# Editing a nanobody against YgiN

The target is the quinol monooxygenase YgiN from Pseudomonadota.

Target sequence: MIHVLAIITTKPGQRDTVLDAFRANVPAVHAEEGCIEYGAAIDTDGVGPIQAPLGPDTFVVVEKWASLDALKAHAAAPHMAAYGARTKEHIVSRVIHVLSPT

Starting nanobody, numbered sequentially along the chain: QVQLVESGGGVVQAGGSLRLSCAASGSTISNNIGAWYRQAPGNVRRLVAAISPSGTYTNYEDSVRGRFTISRDNAENTVSLQMNSLKPEDTAIYYCNVVKIDGRKGLVQNSWGQGTQVTVSS

All structures and binding effects here are model predictions, and experiments might show something different.

## G103I

Binder Gly103, in CDR3, has no stable contact with the target. With isoleucine there, the mutant ranks far worse than the start. The model cannot place it reliably, and the contacts do not explain why.

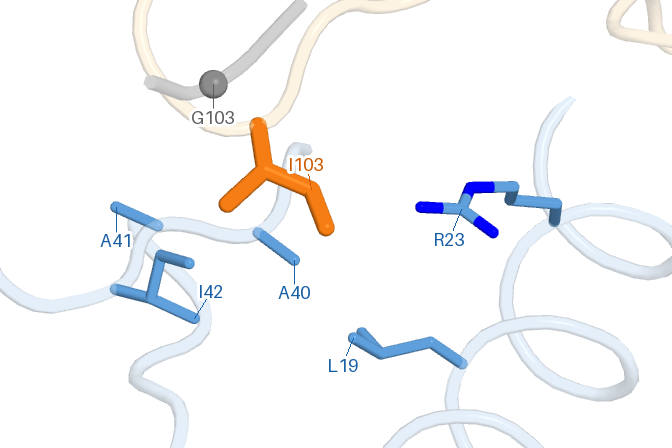
G103I near target Arg23, Ala40 and Ile42, with the old side chain gray, the new one orange and target residues blue. Only one of the repeated predictions is pictured each time, with dashes for its possible hydrogen bonds; the text counts only contacts that most of the models share.

## I33V/T56I/I101T

In CDR1, Ile33 rests on the target's helical Arg23, Val26 and Pro27. Thr56 in CDR2 grazes target Asp20, and Ile101 in CDR3 has no consistent partner. The mutant scores above the start and becomes the running best.

Val33 keeps Arg23 and Pro27, Ile56 still grazes Asp20, and Thr101 reaches Arg23. Binder Lys105 now lies against target His30 and hydrogen-bonds to the backbone of His30 and Cys35. The smaller side chains may let CDR3 settle closer, though no single edit can take the credit.

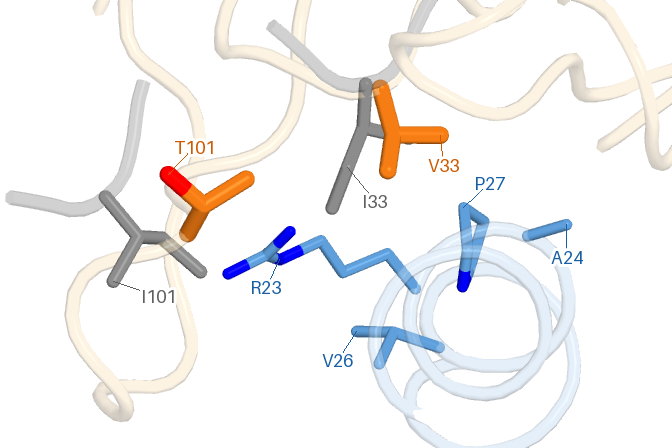
I33V and I101T beside target Arg23, Val26 and Pro27.

## P53R/Y57D/G106V

In CDR2, Pro53 leans on target Arg23, and Tyr57 on Asp20, Ala21 and Arg86. Gly106 in CDR3 brushes target His30. The combination is predicted to be severely damaging, and no dependable complex emerges. Like charges could be responsible, with arginine arriving beside Arg23 and aspartate beside Asp20.

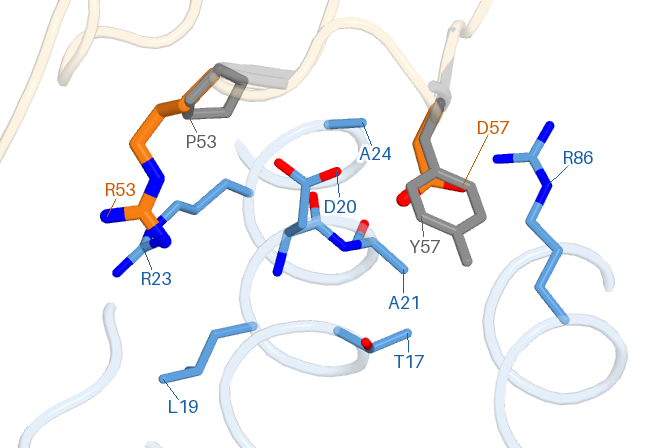
Y57D and P53R with target Asp20, Arg23 and Arg86.

## P53Y

Here only binder Pro53, the neighbor of target Arg23, changes. Tyrosine scores far below the running best and leaves the placement uncertain. Proline's compact, rigid ring probably suits both the space and the shape of CDR2.

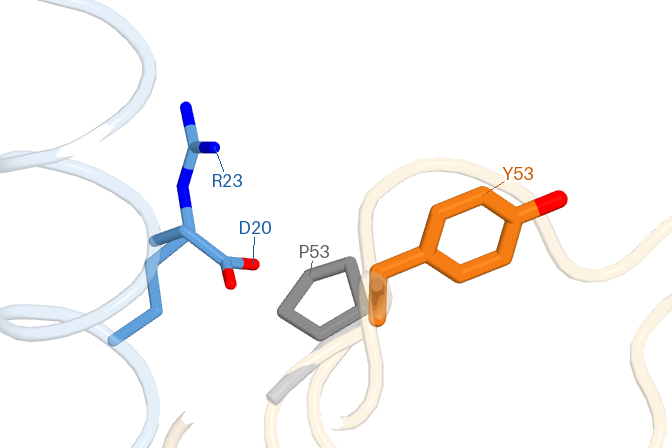
P53Y next to target Asp20 and Arg23.

## I56N/Y57G

Binder Ile56 only skims target Asp20, while Tyr57 covers Asp20, Ala21 and Arg86. This mutant is much less likely to bind, by the model, which finds no convincing orientation for it. Losing the aromatic ring is the likelier cause, although Asn56 may contribute.

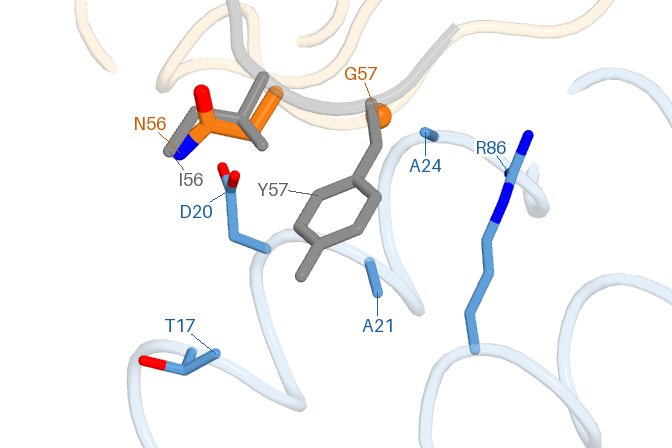
Y57G and I56N near target Asp20, Ala21 and Arg86.

## Y57F/L107R

Binder Tyr57, against target Asp20, Ala21 and Arg86, loses its hydroxyl, and Leu107, a CDR3 residue without a regular partner, becomes arginine. The pair is predicted to be advantageous and is carried forward.

Phe57 lies on target Thr17, Asp20 and Ala21, while Arg107 finds no lasting contact. Elsewhere, binder Thr101 meets target Val26, binder Arg104 meets Glu37, and binder Lys105 pairs backbone to backbone with Ile36. The ring alone seems sufficient at 57, but either edit could account for the gain.

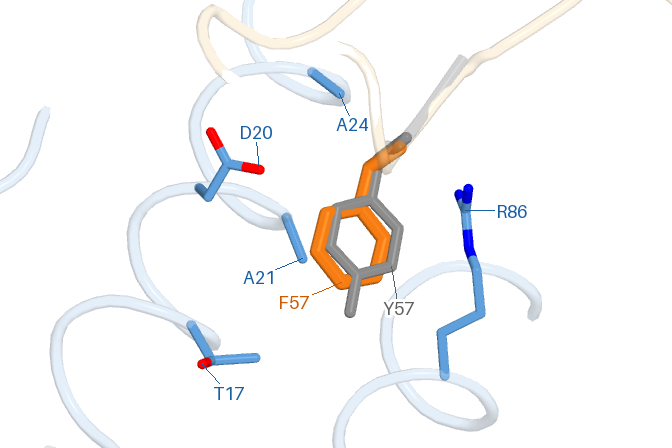
Y57F against target Thr17, Asp20, Ala21 and Arg86.

## G103I on the Y57F/L107R background

Binder Gly103 now forms a main-chain hydrogen bond with target Tyr38. Isoleucine ranks worse than the running best. It touches target Gly39 and Val62 in place of that bond, and binder Val99 loses target Pro27. The added bulk seems to cost more in loop fit than it returns in packing.

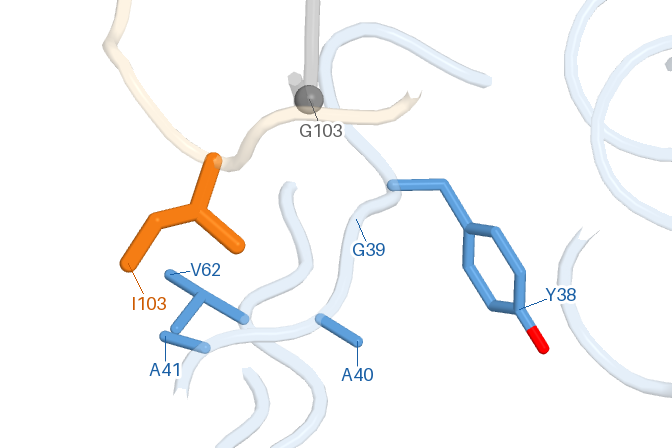
G103I among target Tyr38, Gly39 and Val62.

## V33A/P53R

Binder Val33 and Pro53 both touch target Arg23, and Val33 also reaches Pro27. Replacing them gives a mutant that scores far below the running best and has no trustworthy placement. Alanine may leave a gap, while arginine may crowd and repel Arg23.

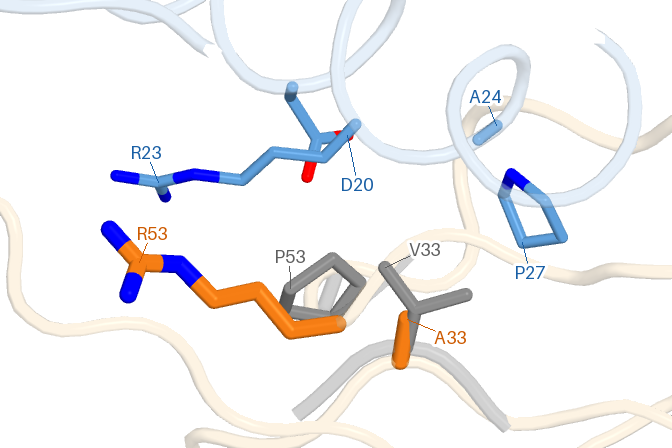
V33A and P53R around target Arg23 and Pro27.

## F57Y/K105L

Binder Phe57 sits on target Thr17, Asp20 and Ala21. Binder Lys105 hydrogen-bonds to the target backbone at His30, Glu32, Cys35 and Ile36. By the model, the mutant is less likely to bind.

Tyr57 resumes its earlier contacts, but Leu105 holds nothing steadily, and the CDR3 contacts with target Val26 and Glu37 disappear. Leucine has no amine to offer backbone carbonyls, a plausible cause, though the restored hydroxyl may also matter.

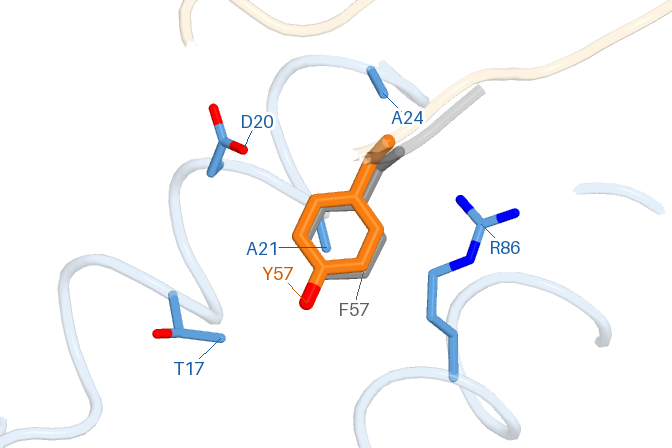
F57Y beside target Thr17, Asp20, Ala21 and Arg86.

## S52D/S54N/G103L

The CDR2 residues Ser52 and Ser54 both hydrogen-bond to target Asp20, and binder Gly103 pairs with target Tyr38. The mutant ranks far worse, with no clear binding mode. Aspartate would face Asp20 with a like charge instead of a hydroxyl donor, but the other edits may share the blame.

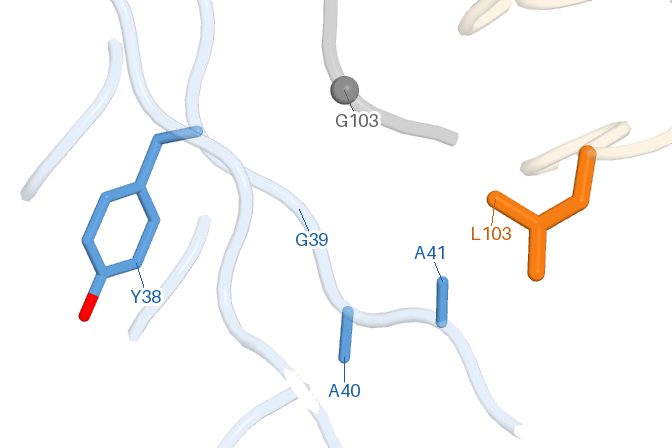
G103L by target Tyr38, Gly39 and Ala40.

## K105R

Binder Lys105 engages the target backbone at His30, Glu32, Cys35 and Ile36, and arginine keeps its charge. The swap is predicted to be highly damaging.

The nanobody shifts, Arg105 has no stable partner, and binder Val99 and Thr101 let go of the target helix. Charge alone is apparently insufficient, and lysine's compact tip may fit these carbonyls more easily than a broad guanidinium group.

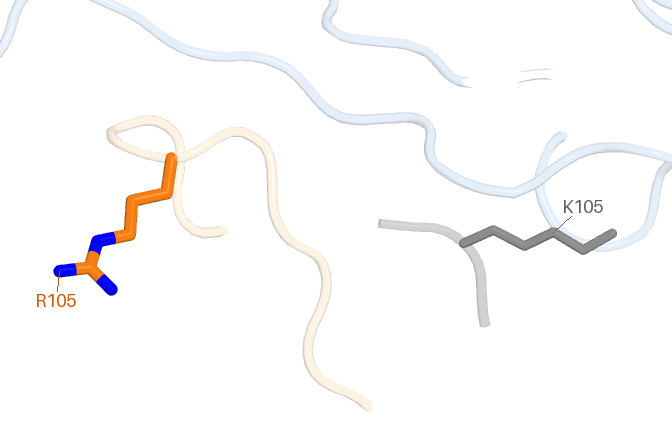
K105R, with no target residue close enough to be drawn.

## V33L

Binder Val33, on target Arg23 and Pro27, grows by one carbon. The mutant scores far below the running best and cannot be positioned with confidence. Since isoleucine also supported a complex, β-branching may matter here more than size.

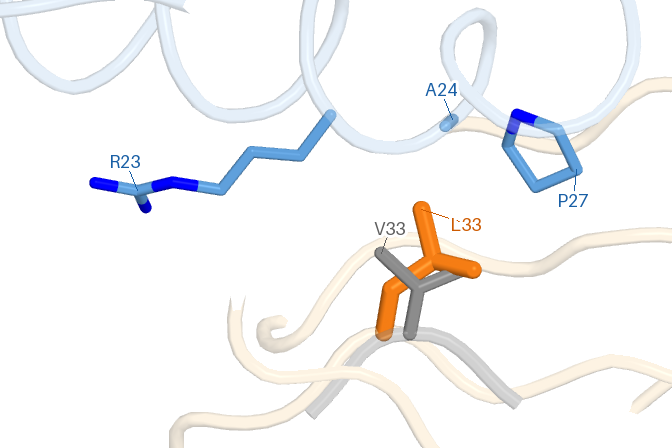
V33L facing target Arg23, Ala24 and Pro27.

## P53N/G106S

Binder Pro53 rests against target Arg23, and Gly106 lightly touches target His30. The model makes this mutant much less likely to bind.

Asn53 hydrogen-bonds to target Asp20, and Ser106 to His30. However, binder Gly103 loses its bond to target Tyr38, and Lys105 loses its His30 packing and Cys35 bond. The new hydrogen bonds appear to come at the expense of how CDR3 sits.

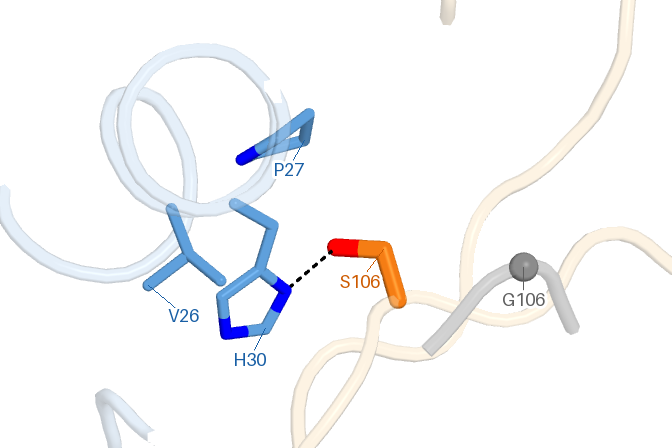
G106S near target Val26, Pro27 and His30.

## N59S

Asn59 in CDR2 makes only glancing contact with target Ala24, Asn25, Ala28 and His79. Serine ranks better, and this mutant becomes the running best.

Ser59 grazes the same residues, so the differences lie elsewhere. Binder Asn31 and Gly106 gain backbone hydrogen bonds to target Arg23 and His30, respectively, and framework Asp62 meets target Pro78. Binder Thr58 loses its bond to Arg86, Thr101 its contact with Arg23, and Lys105 its packing on Cys35. A shorter side chain may allow the whole interface to resettle.

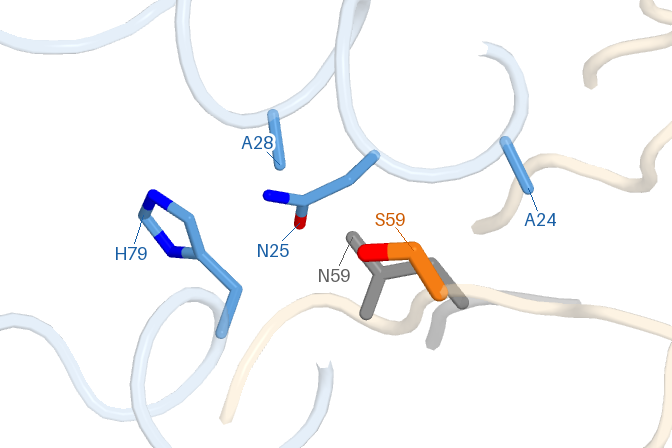
N59S among target Ala24, Asn25, Ala28 and His79.

## G103I/K105R/V108P

In CDR3, Gly103 pairs with target Tyr38, Lys105 holds target His30 and Cys35, and Val108 has no persistent contact. The mutant scores below the running best.

Ile103 keeps the Tyr38 bond and adds target Glu37 and Gly39, and this time Arg105 engages His30, Cys35 and Ile36. But binder Asp62, Thr101 and Gly106 lose their links to Pro78, Val26 and His30. The larger residues can evidently fit locally, perhaps at a cost to the wider interface.

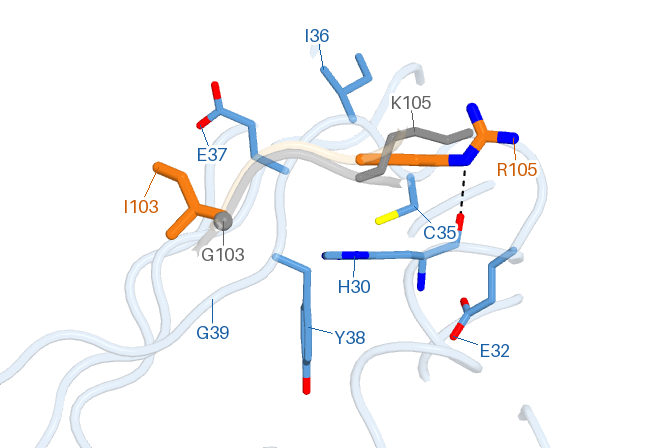
G103I and K105R along target His30, Cys35, Ile36 and Tyr38.

## F57R/G103S

Binder Phe57 now spans target Thr17, Asp20, Ala21 and Arg86, while Gly103 still pairs with target Tyr38. These edits are predicted to be strongly damaging, and the modelled complex is unreliable. Arginine removes the ring and may repel Arg86, though its effect cannot be separated from serine's.

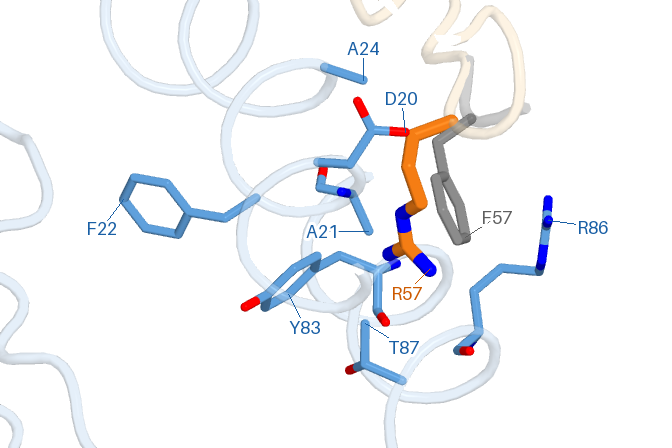
F57R near target Asp20, Ala21 and Arg86.

## The design with I33V/T56I/Y57F/N59S/I101T/L107R

The overall best is the N59S mutant, which carries these six edits and ranks far better than the start, with a confidently predicted interface.

Final sequence: QVQLVESGGGVVQAGGSLRLSCAASGSTISNNVGAWYRQAPGNVRRLVAAISPSGIFTSYEDSVRGRFTISRDNAENTVSLQMNSLKPEDTAIYYCNVVKTDGRKGRVQNSWGQGTQVTVSS

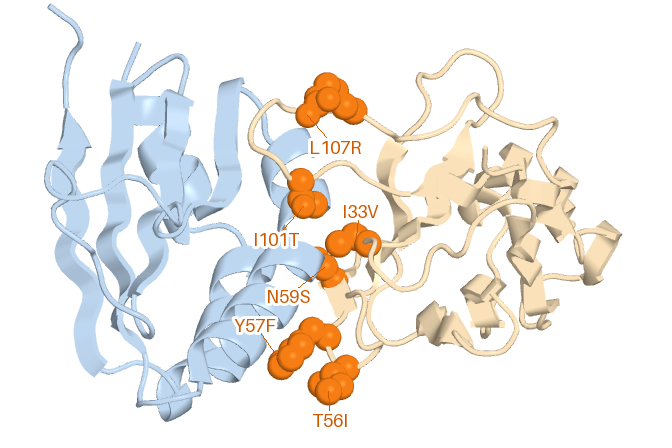
The final complex, with the target pale blue, the binder pale orange and side chains that differ from the start as orange spheres.

## What YgiN wants from a binder

The predictions favor a close fit along the target's helical stretch from Thr17 to His30. On the binder, that means serines at 52 and 54 to hydrogen-bond with Asp20, proline at 53 against Arg23, and an aromatic ring at 57 over Asp20 and Ala21. Target Pro27 takes nonpolar contacts from binder Val33, Leu47, Ala50 and Val99. Small residues suit the neighboring positions, with serine at 59 and threonine at 101.

CDR3 mainly recognizes the target's backbone, and the model prefers glycine at 103 opposite Tyr38 and lysine at 105 by His30 and Cys35.

The predictions argue against replacing binder Pro53, Gly103 or Lys105, removing the ring at 57, putting leucine at 33, or setting like charges beside target Asp20 and Arg23. They also discourage edits that gain a local contact while unseating CDR3.